A binder at this site had to cover a greasy patch of leucines and alanines while also satisfying the arginines, glutamates and exposed backbone around it. The target was the phosphotransferase system mannitol/fructose-specific IIA domain (Ntr-type) from Burkholderiales, and the binder was a nanobody. Every structure and binding effect here came from calculation, not experiment.

The target sequence: MNRVASILSPERIRIDLAVSAKNQVFDDAARLFVPNDGMEPTRVVASLAARESLGSTGLGQGVAIPHARVKGLRQAIAAFIRLCPPISFDAPDGKPVSEMLIVLVPEQATEDHLQMLAEAAEMFNDRRFRDHLRDQNDAAGVYRAFADWPMIAA

The starting nanobody, our initial working design: QWQLVESGGGLVQAGGSLRLSCTASGFTGILVVMGWYRQTAGNEREWVAFIDSRGRASYADSVEGRFTISRDNAKNTVYLQMNSLKPEDTAVYYCAAGDLKREELDLTNYWGQGTPVTVSS

Here is the predicted structure of the unmutated complex.
Amino acid sequence: MNRVASILSPERIRIDLAVSAKNQVFDDAARLFVPNDGMEPTRVVASLAARESLGSTGLGQGVAIPHARVKGLRQAIAAFIRLCPPISFDAPDGKPVSEMLIVLVPEQATEDHLQMLAEAAEMFNDRRFRDHLRDQNDAAGVYRAFADWPMIAA
Amino acid sequence: QWQLVESGGGLVQAGGSLRLSCTASGFTGILVVMGWYRQTAGNEREWVAFIDSRGRASYADSVEGRFTISRDNAKNTVYLQMNSLKPEDTAVYYCAAGDLKREELDLTNYWGQGTPVTVSS
């Protein structure tokens, strides 16, 4: 099991979410993390917005990896959101974003957290992964797509 | 200060080949992905190919089978071998890199100034 799958779970996966702007997405993303100790929704939203204000976390090709350090968080944690329809995200290729992996890390980030973000970027820049992910129609299928990478069926 | 420097562009006849290269310097993090976009006048940039630090390559449908991306991590250099070129491949080709900064734990995309490629019929 790769690093990204180790911090994701089916209950933090949302498919077919309808919102119109980044701040609405961050509000919904924050609710996916609420069960974790030390996590206030307003703190999560503020941390994601602060990072996004420094430059878009869109990667192009309809995907993004919003990420932030969150005060009070003890372990890295991730959520996945698929939007229907896609929204403007100021991505480098000008395309709207429909799928994102949101990654929160503790304030005292480690080398392992760096490798988690590197792996997430590698996944989303792999077209075979993006296509496979988009074929999944429920949270379990999405989770399995993440967990099986890079061994996507030939 | 960071730089992405493209080279290898030029004029070539249809059916010909070109090899583009891009060298990254001055980045303080891990270059997790490097690759290429292209742009024709009056249009948005079109993704062409990316390669990750492990050598995993991905291509746009319009170039798959004709273009090959490769990467020399020791030199922080990415190459695009463009074969069987068509007039519709005419564009400015931009090097792109995803830099993951260790101190901020921040992933940001950058791109270079571009190298023009013209494929004549």

Numbering runs sequentially along each chain, without an antibody scheme. I'll always say when a residue is the target's; the rest are the nanobody's.

## Mutant 1

With D52S+L105V, predicted affinity fell sharply. In CDR2, D52 had lain against the like-charged target E122. In CDR3, L105 had nestled among target V105, A109, H113, L114 and L117. The mutant could not be placed reliably, so its new contacts were unknown.

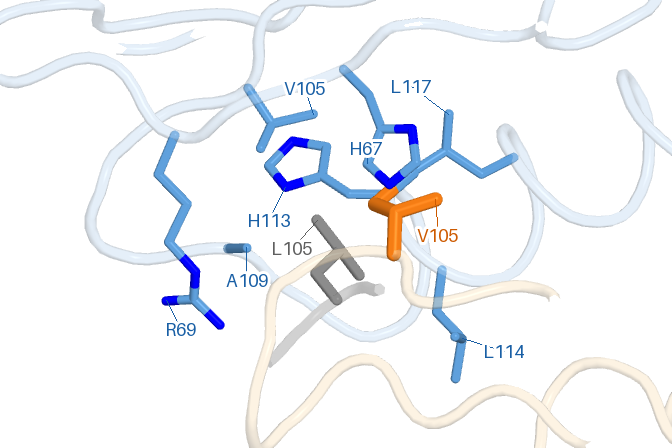
L105V near target V105, A109 and L114, with the old side chain gray, the new one orange and target residues blue. In every panel, a dashed line is a polar contact in that particular model; the description keeps to bonds found in a majority of the models.

## Mutant 2

K101D, in CDR3, was predicted to bind more tightly and became the working design. Both lysine and aspartate only grazed target L114, and L105 lost contact with target L117, so the contacts didn't explain the gain.

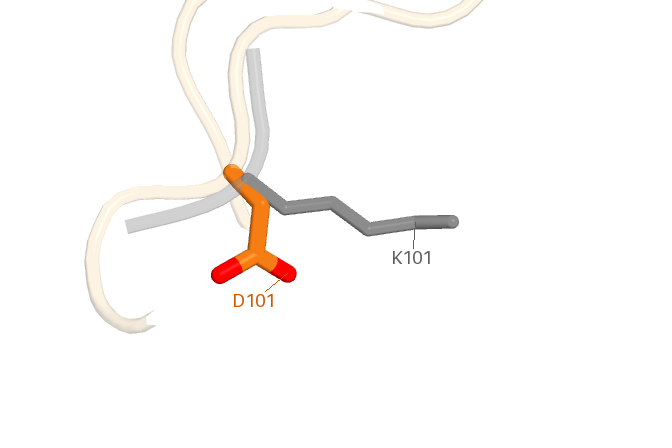
K101D, with no target residue near enough to draw.

## Mutant 3

R54V+N109R ranked far lower. R54 in CDR2 had formed a salt bridge with target E122, and N109 in CDR3 a hydrogen bond to the backbone of target G58. No dependable complex emerged. Losing the charge pair, crowding the backbone, or both could have been responsible.

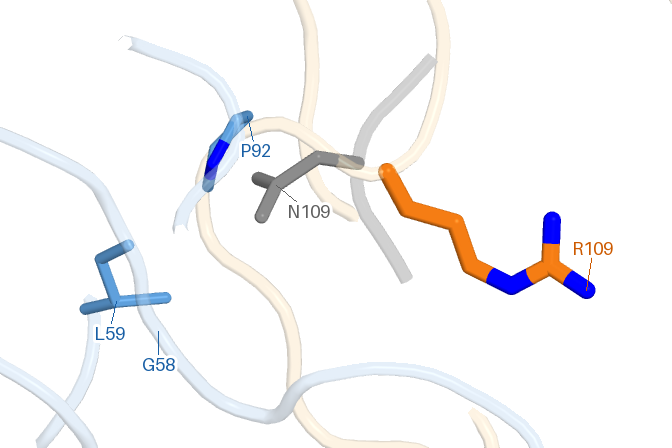
N109R, overlaid on the earlier pose, near target G58, L59 and P92.

## Mutant 4

The modelled interaction got much weaker with V32L+L100W. V32 in CDR1 had rested against target A118 and A121, and L100 in CDR3 against target L114, L117 and A118. The new arrangement was uncertain, but this helix face may have lacked room for the added bulk.

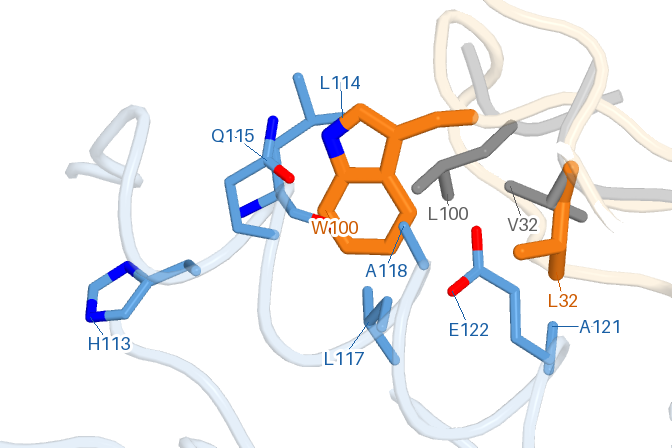
V32L+L100W, overlaid on the earlier pose, beside target L114, L117, A118 and A121.

## Mutant 5

V33I+L107F greatly reduced predicted binding. V33 in CDR1 had touched target N125. L107 in CDR3 had met target A121 while its backbone hydrogen-bonded to target R51 and H67. A rigid ring might have disturbed those bonds, though no trustworthy structure showed it, and neither swap was tested alone.

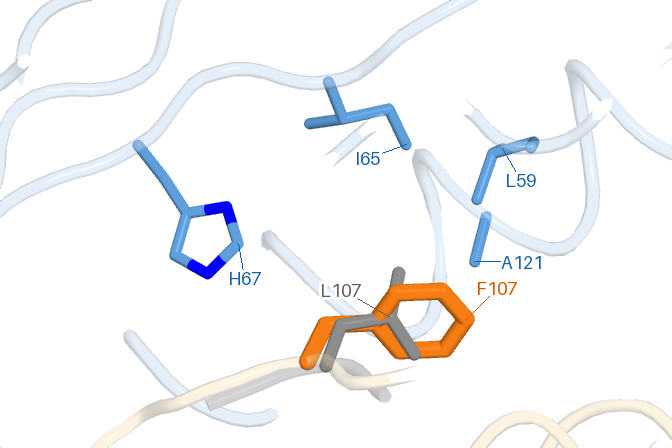
L107F among target L59, I65, H67 and A121.

## Mutant 6

D106W+L107K was predicted to bind far more weakly, with no settled placement. Tryptophan could not keep D106's salt bridge to target R51, and lysine brought a charge where leucine had met target A121. Either could have been costly.

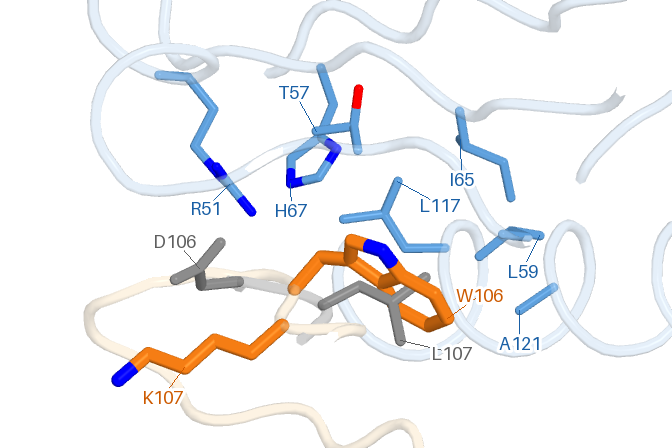
D106W+L107K near target R51, I65, H67 and A121.

## Mutant 7

For S58I+Y59W, in CDR2, predicted affinity dropped steeply. S58 had hydrogen-bonded to the backbone of target N125 and R127, and the backbone of Y59 to target R127. The new contacts were unresolved; the missing serine hydroxyl or the extra bulk may have mattered.

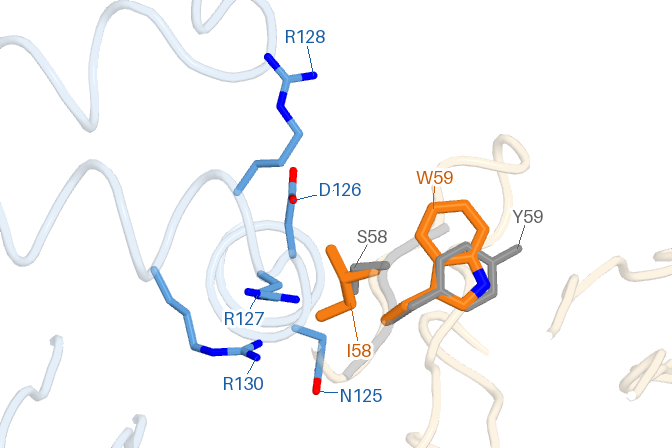
S58I+Y59W, overlaid on the earlier pose, beside target N125, D126 and R127.

## Mutant 8

D101F+E104Q ranked much lower and gave no reliable complex. D101 had only brushed target L114, and E104 target R69, so these contacts explained little. Removing two negative charges from CDR3 near an arginine was one possible cause.

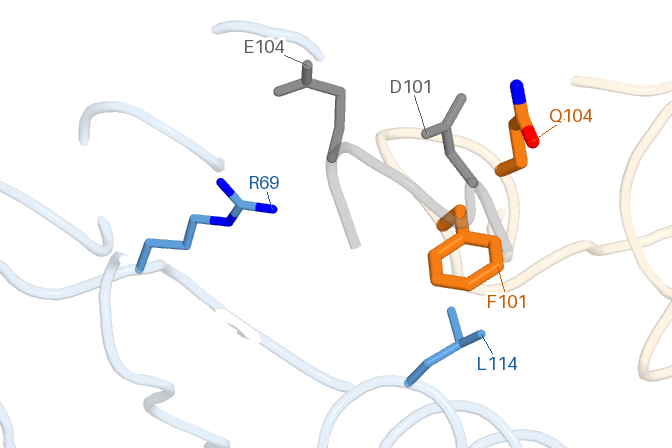
D101F+E104Q, overlaid on the earlier pose, with target R69 and L114.

## Mutant 9

L105V alone made the modelled interaction far weaker. Leucine had reached target V105, A109, H113 and L114. Valine's position was uncertain, but in this background the shorter side chain perhaps left CDR3 poorly anchored.

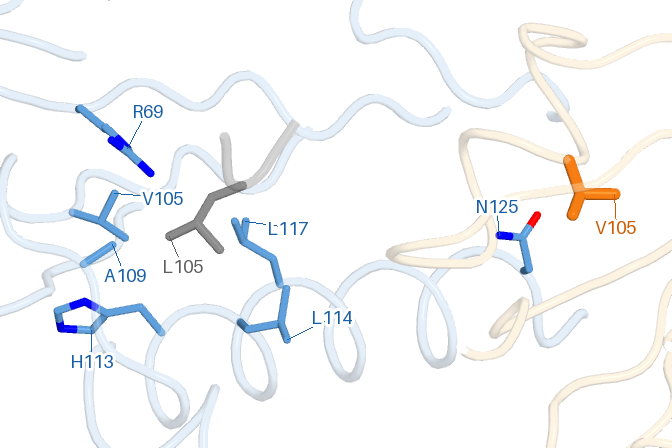
L105V, overlaid on the earlier pose, near target V105, A109, H113 and L114.

## Mutant 10

With V33L, predicted binding was severely reduced. Valine had leaned on target N125, and the leucine version found no convincing fit. The longer side chain may not have suited the way this working design sat.

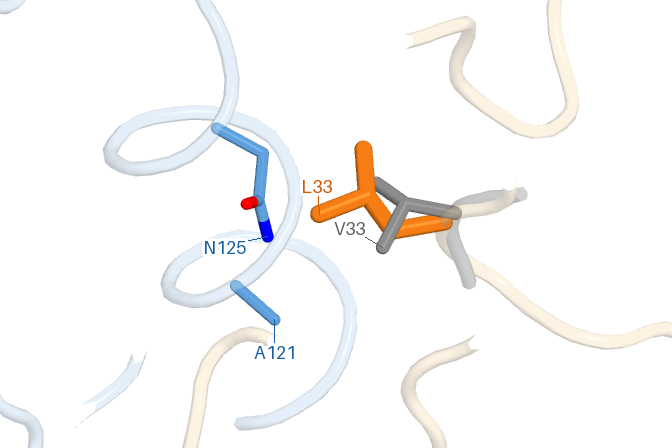
V33L, overlaid on the earlier pose, beside target A121 and N125.

## Mutant 11

G98L+L105V was predicted to bind far more tightly and became the working design. G98 in CDR3 had made no lasting contact, whereas leucine reached target L59. V105 kept target A109 and L114 but let go of target V105 and H113. L107 gained target I65 and L117, while F50 lost its packing against target N125.

Since L105V alone had ranked far lower, G98L made the difference, plausibly by supplying another hydrophobic anchor. Whether valine helped alongside it remained untested.

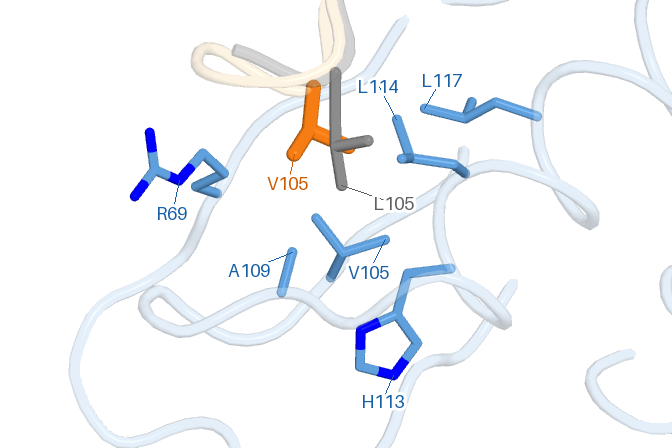
L105V near target V105, A109, H113 and L114.

## Mutant 12

Predicted affinity fell with D52L+S58N. Leucine removed the like charge beside target E122 and also touched target N125. Asparagine kept serine's hydrogen bonds and added contact with target D126 and R127. Elsewhere, S53 and R56 gained polar contacts, but E44 left target G94 and R56 left target W149. The exchange looked reasonable, and didn't clearly explain the decline.

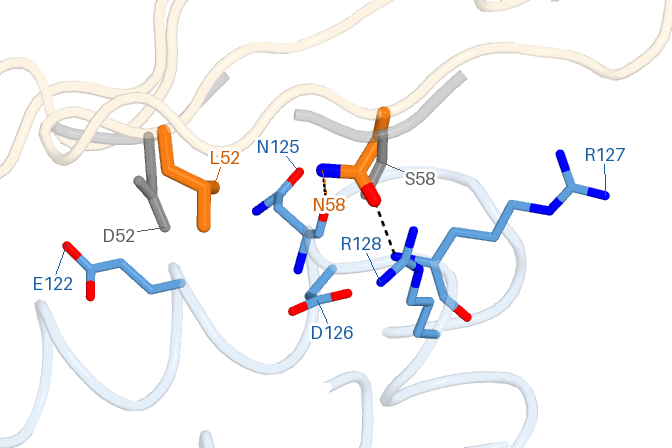
D52L+S58N beside target E122, N125, D126 and R127.

## Mutant 13

V33N+R56Q ranked far lower. N33 still touched target N125. In CDR2, Q56 traded arginine's contact with target W149 for a hydrogen bond from its own backbone to target N125, and S58 lost its bond to target R127. Partly burying a polar amide at position 33 may have been costly, though the swaps weren't separated.

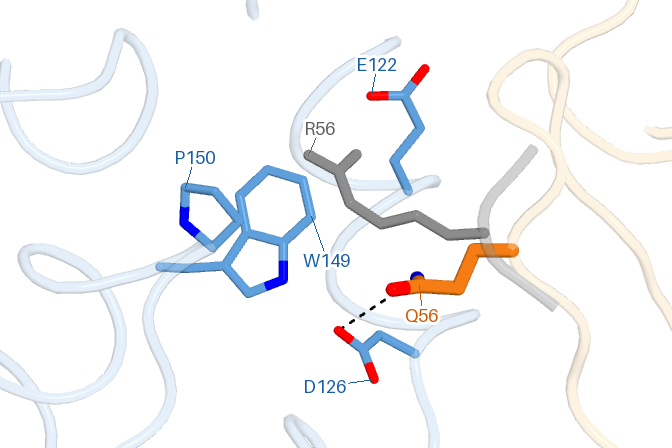
R56Q with target E122, D126, W149 and P150.

## Mutant 14

V33L+R56N improved predicted binding, and both swaps joined the working design. L33 stayed against target N125, which N56 only skimmed after giving up target W149. New hydrogen bonds linked R45 to the backbone of target P92, and the backbone of F50 to target N125. S58 settled against target N125 but lost its bond to target R127, and L107 left target A121.

Recall that V33L alone had ranked far lower. R56N, the remodelled CDR3, or both may have accommodated it.

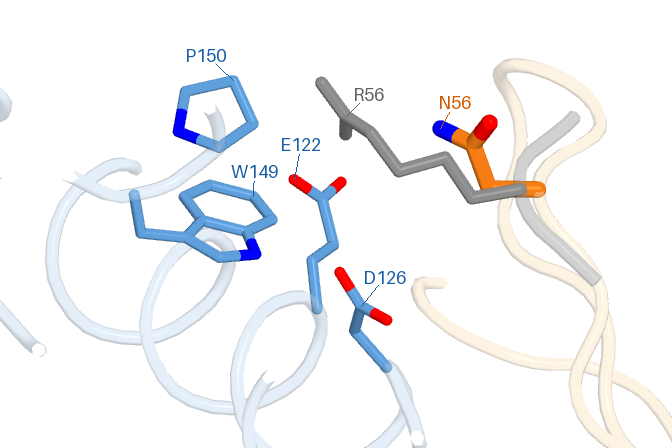
R56N with target E122, D126, W149 and P150.

## Mutant 15

N56P+D101S left predicted binding essentially unchanged, and neither swap was kept. Before and after, position 56 scarcely reached target N125, as did position 101 with target L114, which probably explained the tolerance.

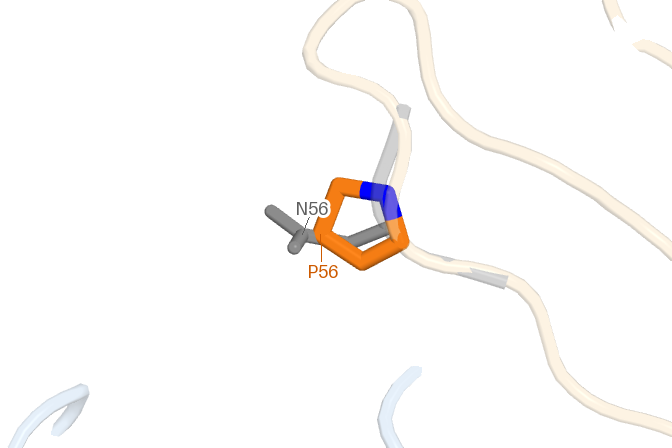
N56P, with no target residue near enough to draw.

## What the predictions favored

The best design was mutant 14, carrying V33L+R56N+G98L+K101D+L105V. It was predicted to bind far more tightly than the start, with a confidently modelled interface.

Its sequence: QWQLVESGGGLVQAGGSLRLSCTASGFTGILVLMGWYRQTAGNEREWVAFIDSRGNASYADSVEGRFTISRDNAKNTVYLQMNSLKPEDTAVYYCAALDLDREEVDLTNYWGQGTPVTVSS

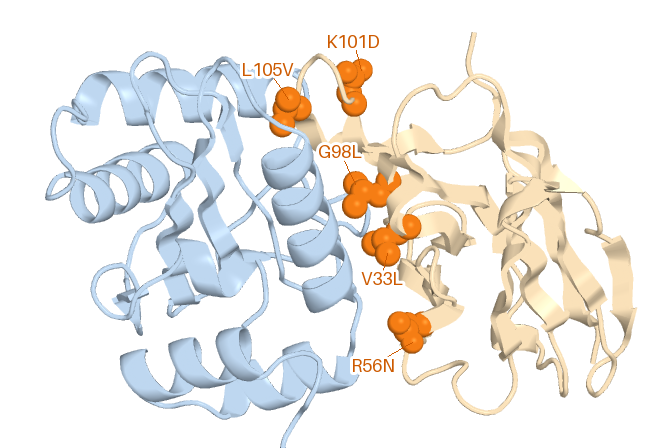
The final complex, with the target pale blue, the nanobody pale orange and side chains changed from the start as orange spheres.

So what did this target want? The predictions favored a core of moderately sized aliphatic side chains: L98 on target L59, with V32, L100, V105 and L107 along the helix bearing target L114, L117 and A118. Complementary charges ringed that core. Acidic D61 and E64 paired with target R127, E104 with target R69, and D106 with target R51, while basic R54 and R102 met target E122 and E111. Small polar S58 and N109 bonded to target backbone, and L33 lay against target N125.

The predictions disfavored mutants that put aromatic bulk or charge into the core, or removed salt bridges, although those swaps came in pairs. They favored leucine at 33 and valine at 105 only in company with other swaps, so neither should be transplanted alone.